The target, a minor capsid protein: MDLEQRLFDAIKANTGVAIKMGYLIPNEGIGLVPAPGSAVIDEDYAGNQDWRYNYSITIRTNDQESAGESLFAIQKYLDGLTELNSNDNSFVFQSLTVSSAPALIMQDTEGNSTFALDMAVFIETNKYEKG

The starting minibinder, 86 residues long: SFFYGVAPKFLNKIEKVAKIIEKLNKGEEKDEIEKEQKIRQVRFLIKQLRDEIETEEERESVLAALQELGKRNPDIAKVVKDEMLN

Co-folded model of the target and the binder:
């Protein structure tokens, strides 16, 4: 399923923000990171499943103003998102909700700040079909 | 489009419904499957709106906005009826 790659490519292409993909928060930079709580939230008798996939955009930086500008640009793009197409038909996009607006979540003792924007991505799959 | 009286927490999804209706009315879907996927997407958004309603005043304003949007597309009018008026 190519959801994460399509989301990453769409954000990068439409905001110009130099994001990275991965589980690890980069030392300095902006990462798209899977978040806990992803689950099937509904299913019908035809095997169509509604999924919630949770992601965060996190940034670790000593430049709080630039971080805020980048995350705000990403949020503005995501707030308007109505279409995100799978390249292999592994999912159908339903909606994306920004579940937590950009906020400072941590400061370390070395002067670096961590900001995050949280989202829930809702998709449909069919458990009996393979694309 | 004018959604007087709708609380701000609902506006983003209502605007998305409006945008999807515009795409459906342009008829740019390549086949019936893509059209059905967009209708299901609207159904999903309406269910999310319904779940976020906390007061009768909110319900009335959201319903009025969705009914106004439903006037623009018969398939969406049916979805609004099915999901909001059952």
């Amino acid at each position: 399923m190519d959801l994460e790659q399509r989301l990453f490519d769409a954000i990068k292409a439409n905001t110009g923000v130099a994001i990275k993909m991965g589980y690890l928060i980069p030392n300095e930079g902006i990462g798209l990171v899977p978040a806990p709580g992803s689950a099937v939230i509904d299913e019908d008798y035809a095997g169509n499943q509604d999924w919630r996939y949770n992601y965060s955009i996190t940034i670790r930086t000593n430049d709080q103003e630039s971080a805020g500008e980048s995350l705000f640009a990403i949020q503005k793009y995501l707030d308007g998102l109505t279409e995100l197409n799978s390249n292999d038909n592994s999912f159908v996009f339903q909606s994306l909700t920004v579940s937590s607006a950009p906020a400072l979540i941590m400061q370390d003792t070395e002067g670096n700040s961590t900001f995050a924007l949280d989202m829930a991505v809702f998709i449909e799959t069919n458990k009996y079909e393979k694309g | 489009s004018f959604f007087y009286g709708v609380a701000p927490k609902f506006l983003n999804k209502i605007e998305k419904v409006a945008k999807i209706i515009e795409k459906l009315n342009k008829g740019e879907e390549k086949d019936e499957i893509e059209k059905e996927q967009k209708i299901r997407q609207v159904r999903f958004l309406i269910k999310q709106l319904r779940d976020e309603i906390e007061t009768e005043e909110e319900r009335e304003s959201v319903l009025a906005a969705l009914q106004e949007l439903g006037k623009r597309n018969p398939d969406i009018a049916k979805v609004v009826k099915d999901e909001m008026l059952n």

The site is a stretch of target strands beside a helix end and a loop. From helix 1, binder N12 and K16 hydrogen bond to the backbone of target D79, with K16 also reaching that of L96, while binder K19 and K23 meet the loop at T82 and E83. From helix 2, binder Q37, R40, Q41, F44 and Q48 lie across the strands, around target V92, Q94, S95, F122 and E124.

All structures and binding effects here are computed rather than measured. Edits are always to the binder, and each candidate is compared with the parent sequence, the best design up to that point.

## Candidate 1

K13T/K16L/Q41N sharply reduces predicted binding, and no reliable pose emerges. Binder K13 only grazes target T97, but K16 hydrogen bonds to the backbone of target D79 and L96, and Q41 to that of T82 and Q94. Leucine's side chain cannot hydrogen bond and asparagine is a carbon shorter than glutamine, so either edit could be responsible.

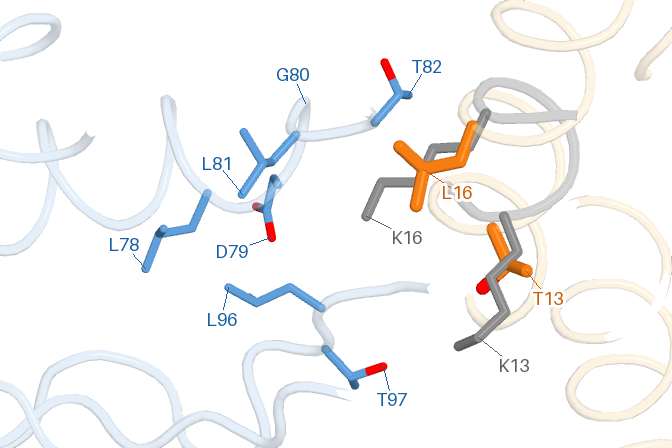
K16L and K13T overlaid on the parent pose near target D79, T82, L96 and T97, with old side chains gray, new ones orange and target residues blue. Each close-up shows one of several predicted models, with close polar atoms joined by dashes; the text counts only contacts that most of the models share.

## Candidate 2

K23A/Q41E is expected to hurt badly, leaving the placement uncertain. Alanine gives up binder K23's hydrogen bond to target T82 and salt bridge to E83. Glutamate matches Q41 in size but lacks the amide hydrogens that backbone carbonyls accept.

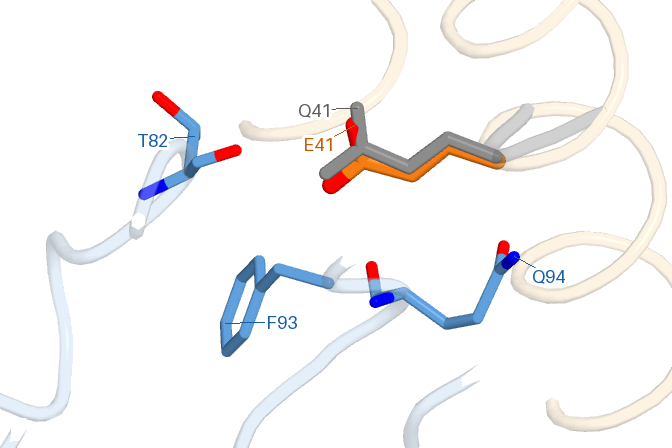
Q41E overlaid on the parent pose, with target T82, F93 and Q94.

## Candidate 3

With L24I/I33K, predicted binding is improved. Neither original residue holds a steady target contact, but K33 on helix 2 now forms a salt bridge with target E129. That probably explains the gain, though L24I comes with it. Binder K23 loses its hydrogen bond to target T82. Both edits enter the parent sequence.

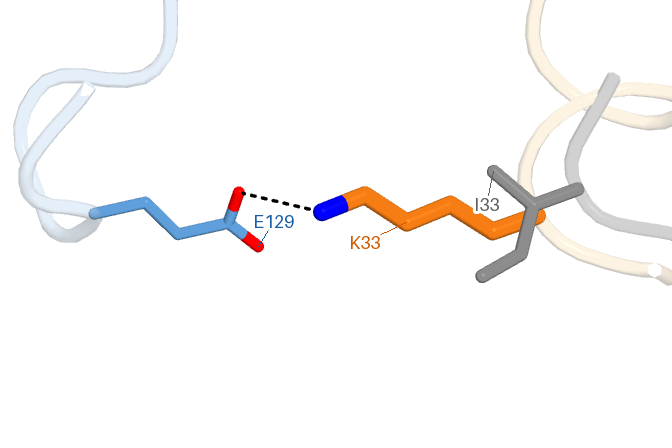
I33K beside target E129.

## Candidate 4

Q37K/Q41N/L45Y is far inferior by the computed score, with no dependable pose. Lysine brings charge to where binder Q37 rests on target V92, asparagine shortens Q41's reach to the target backbone, and tyrosine adds bulk where L45 skims target Q94 and S95. Their effects cannot be separated.

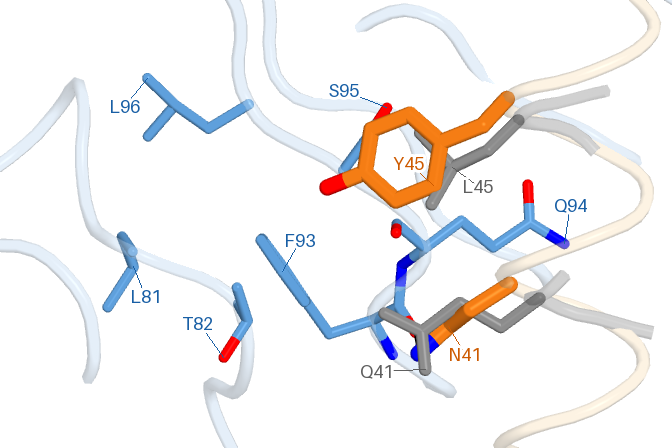
Q41N and L45Y near target T82, F93, Q94 and S95.

## Candidate 5

Predicted binding is greatly reduced by K23R/R40E/L45R, and the complex has no trustworthy arrangement. K23R keeps a positive charge for target E83, while L45R adds one at the margin. The likeliest problem is R40E, which replaces the salt bridge partner of target E124 with a like charge.

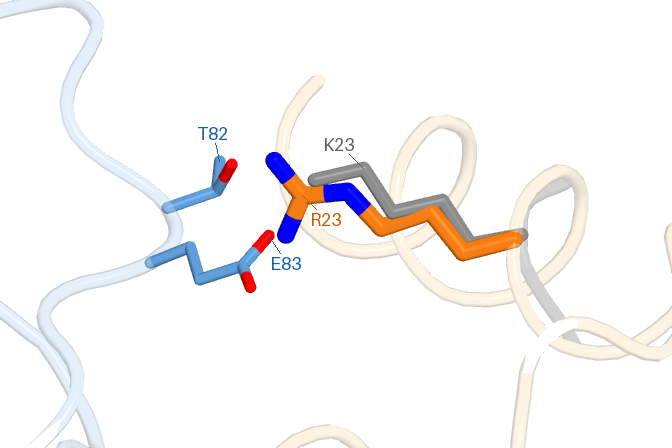
K23R overlaid on the parent pose, with target T82 and E83.

## Candidate 6

Q37N/F44Y/Q48N is expected to hurt considerably. The pose shifts, and although binder N37 still meets target V92, N48 loses the hydrogen bond to target S95. Binder Y44 bonds to S95 and keeps Q94, but leaves target I41, D50 and F122, perhaps because its hydroxyl suits that partly nonpolar patch poorly.

New contacts, including a salt bridge from binder K38 to target E83, do not compensate. Binder N12 also loses its bond to the target backbone at D79, and K16 its bond at L96.

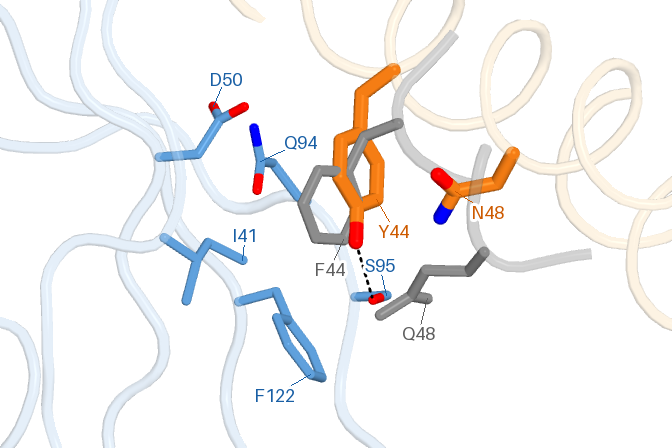
F44Y and Q48N with target I41, D50, Q94, S95 and F122.

## Candidate 7

F2I/E36G leaves predicted binding essentially unchanged. Neither the loop position 2 nor position 36 in helix 2 engages the target, before or after. Binder K19 stops resting on target T82 at little apparent cost. The parent sequence stays as it is.

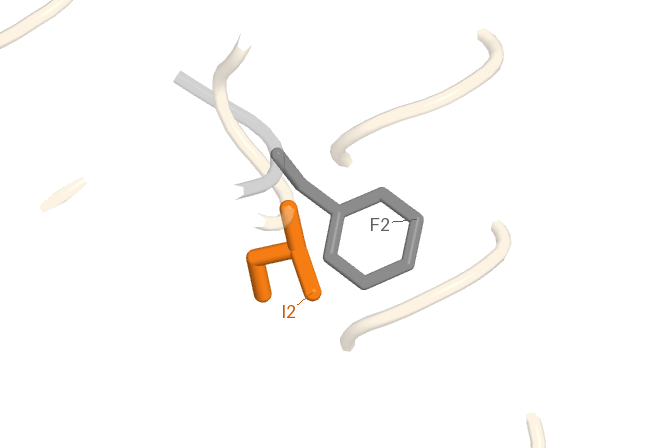
F2I, with no target residue close enough to draw.

## Candidate 8

For N12D/K13R/L45Y, predicted binding is much reduced and the docking is unresolved. Binder N12 hydrogen bonds to the backbone of target D79, and aspartate would remove its side-chain donor while adding charge near an acid. The other edits enlarge residues that only brush the target, so crowding is also possible.

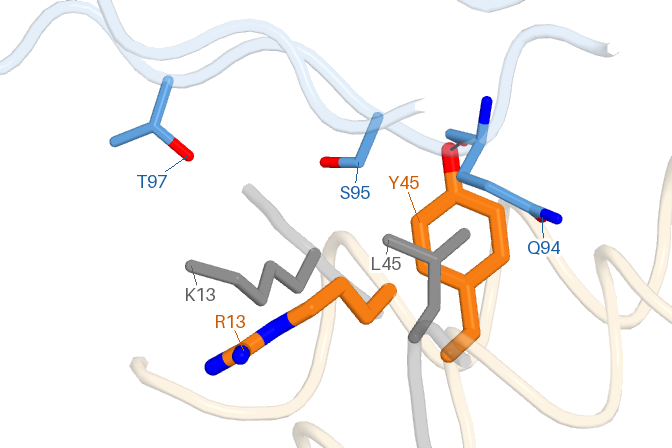
L45Y and K13R near target Q94, S95 and T97.

## Candidate 9

By the computed score, N12Q/K13R/R40S is greatly inferior and yields no convincing pose. Glutamine keeps binder N12's amide but may misplace it for target D79, and K13R adds bulk near target T97. Serine has neither the length nor the charge for R40's salt bridge to target E124.

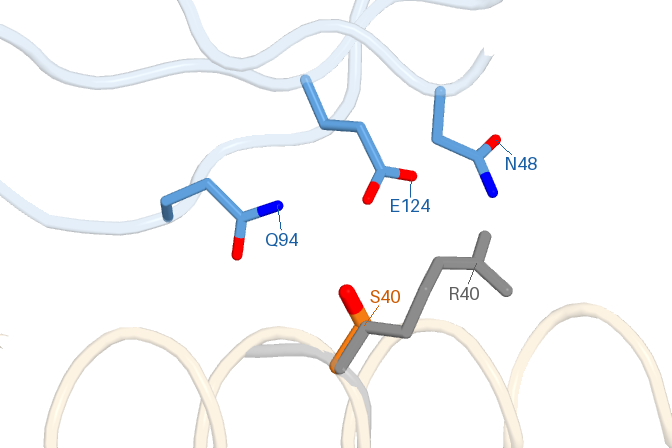
R40S overlaid on the parent pose, with target N48, Q94 and E124.

## Candidate 10

K16M/R40I/Q41N is expected to hurt severely, and no placement is well supported. Three polar links are disturbed together: binder K16 to the target backbone, R40 to target E124, and Q41 to the backbone of target T82 and Q94. Methionine and isoleucine offer packing but no equivalent charge.

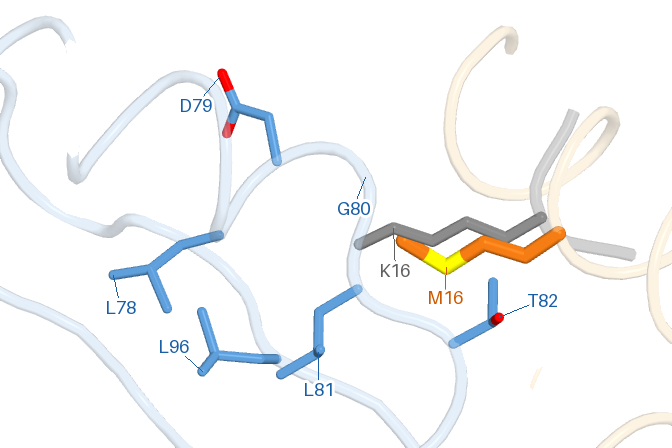
K16M overlaid on the parent pose, with target D79, G80, T82 and L96.

## Candidate 11

K33E/R40L reduces predicted binding steeply, with the pose left in doubt. Both edits remove a salt bridge from helix 2. Glutamate would likely repel target E129, and leucine cannot balance the charge of target E124.

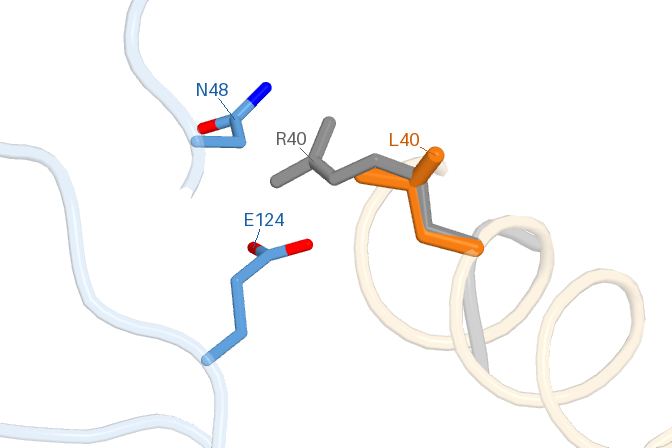
R40L overlaid on the parent pose, with target N48 and E124.

## Candidate 12

I20V/K47R/E52D is expected to help. Binder R47 keeps the lysine's salt bridge to target D42, and its broader charged group may pair more favorably. Valine at 20 drops a faint touch on target T82, position 52 stays out of contact, and binder K23 regains its bond to T82. No edit can be singled out, and all three join the parent sequence.

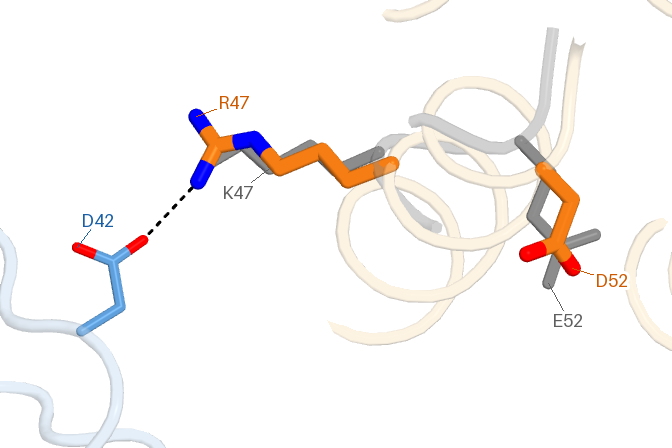
K47R and E52D, with target D42.

## Candidate 13

Predicted binding is about the same with K26N/E29V/L45I. Binder positions 26 and 29 have no lasting target contact, and isoleucine skims target Q94 and S95 just as leucine does. The bond from binder K23 to target T82 disappears again, suggesting it matters little. The edits are not kept.

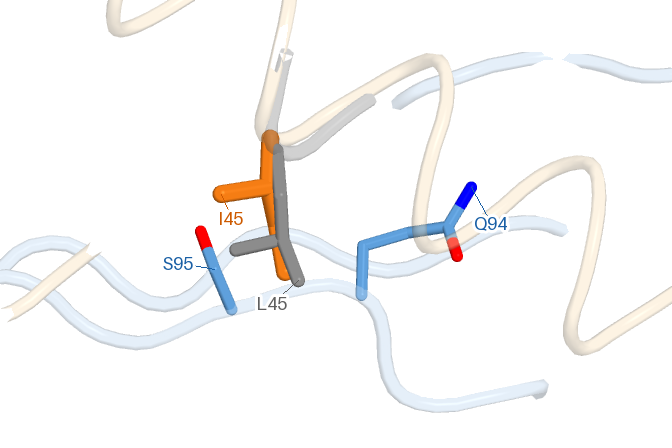
L45I beside target Q94 and S95.

## Candidate 14

K23Y/R40Q is far inferior by the computed score. Binder Y23 loses both target T82 and E83, and neutral Q40 only grazes Q94 and E124. Further along helix 2, the salt bridges from binder K33 and R47 vanish, as does F44's contact with target I41. The edited residues may therefore help seat their neighbors.

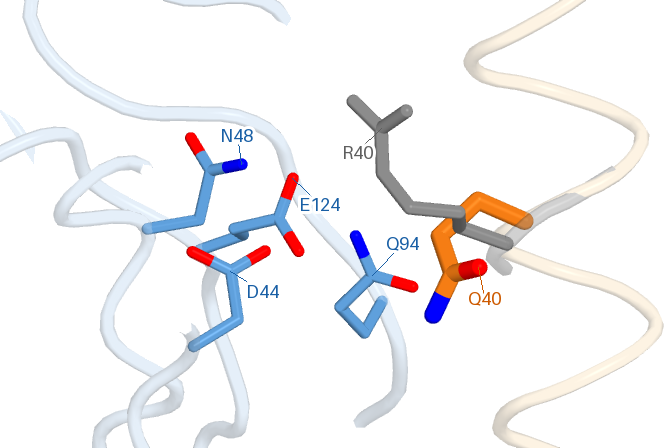
R40Q with target D44, N48, Q94 and E124.

## Candidate 15

K13S/I39V improves predicted binding. Serine gives up binder K13's slight touch on target T97, and position 39 makes no steady target contact in either form. The contacts do not explain the gain. Both edits pass into the parent sequence.

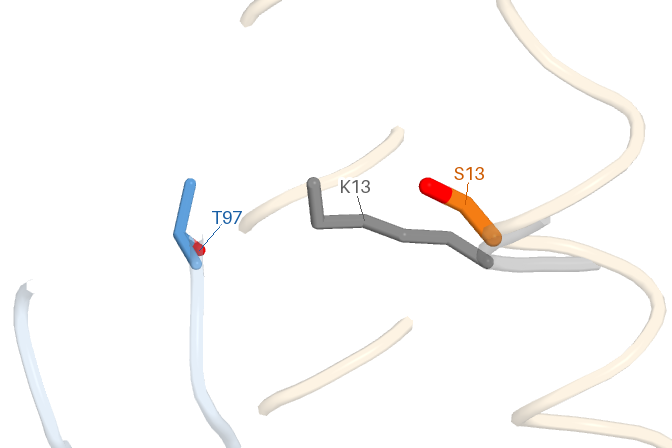
K13S near target T97.

## Candidate 16

K19E/F44L is expected to hurt substantially. Binder E19 stays against target T82 and adds a hydrogen bond to it, while L44 keeps target Q94 and F122 but loses I41, D50 and S95. Leucine probably covers too little of the ring's footprint, although the new negative charge near target E83 may also contribute.

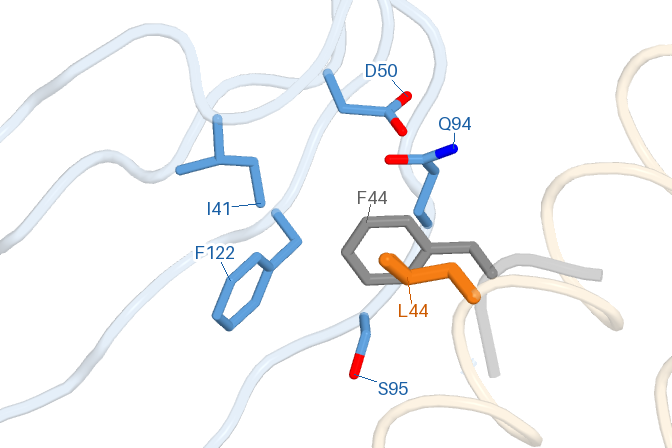
F44L with target I41, D50, Q94, S95 and F122.

## Candidate 17

With K16M/K23H, predicted binding is strongly reduced. Binder M16 still lies against target T82 but loses G80 and the backbone bonds to D79 and L96. Histidine, shorter and mostly neutral, only brushes target E83 where K23 forms a salt bridge. Lysine's length alone seems insufficient at 16, though the two losses are confounded.

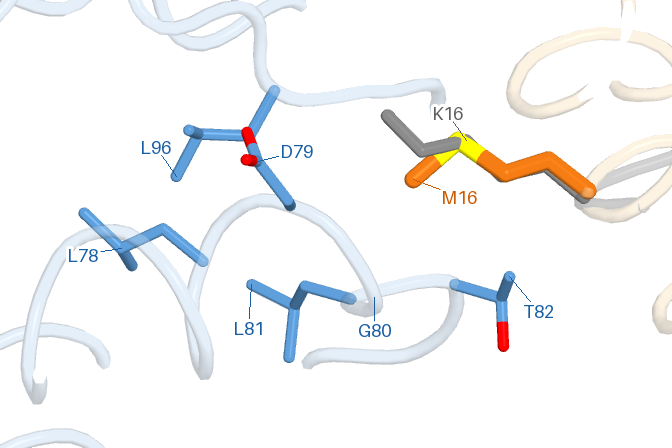
K16M with target D79, G80, T82 and L96.

## Candidate 18

K16I/R40E comes out much inferior by the computed score, without a credible pose. Isoleucine cannot replace binder K16's bonds to the target backbone, and glutamate at 40 would face target E124 with the same charge. Each helix plausibly loses an anchor.

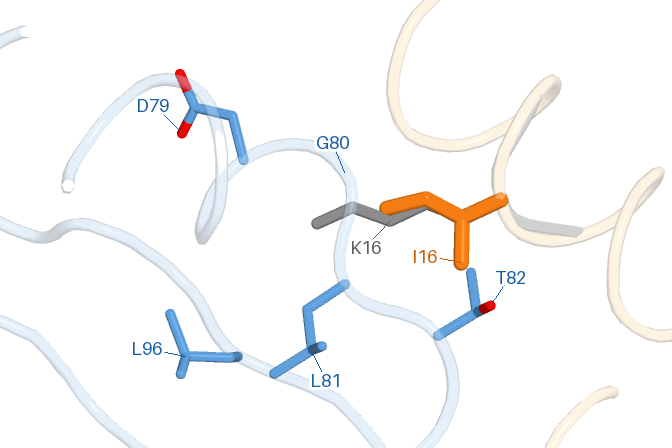
K16I overlaid on the parent pose, with target D79, G80, T82 and L96.

## The final design

The best design is candidate 15: SFFYGVAPKFLNSIEKVAKVIEKINKGEEKDEKEKEQKVRQVRFLIRQLRDDIETEEERESVLAALQELGKRNPDIAKVVKDEMLN

It carries K13S/I20V/L24I/I33K/I39V/K47R/E52D. Its predicted binding is greatly improved over the start, and its interface is modelled with confidence.

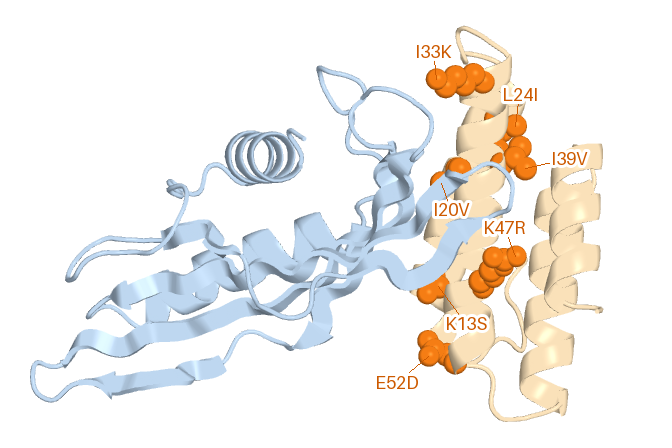
The final complex, with the target pale blue, the binder pale orange and side chains that differ from the start as orange spheres.

The predictions favor long, positively charged side chains facing the target's acids: binder K23 at E83, K33 at E129, R40 at E124 and R47 at D42. They also favor well-placed hydrogen bond donors for the target's exposed backbone, namely binder N12 at D79, K16 at D79 and L96, and Q41 at T82 and Q94. Among these polar contacts, binder F44 spreads a flat, nonpolar ring over target I41, D50, Q94, S95 and F122, with binder Q48 bonding to S95 alongside.

Since every edit comes with others, individual requirements remain inferences. Still, every candidate that alters binder K16, K23, R40, Q41 or F44 fares much worse. The predictions argue against nonpolar residues at 16, neutral or acidic ones at 40, a shorter or acidic one at 41, and tyrosine or leucine at 44. They leave most room at the margins, where a small residue at 13, isoleucine at 45 and edits away from the interface are tolerated.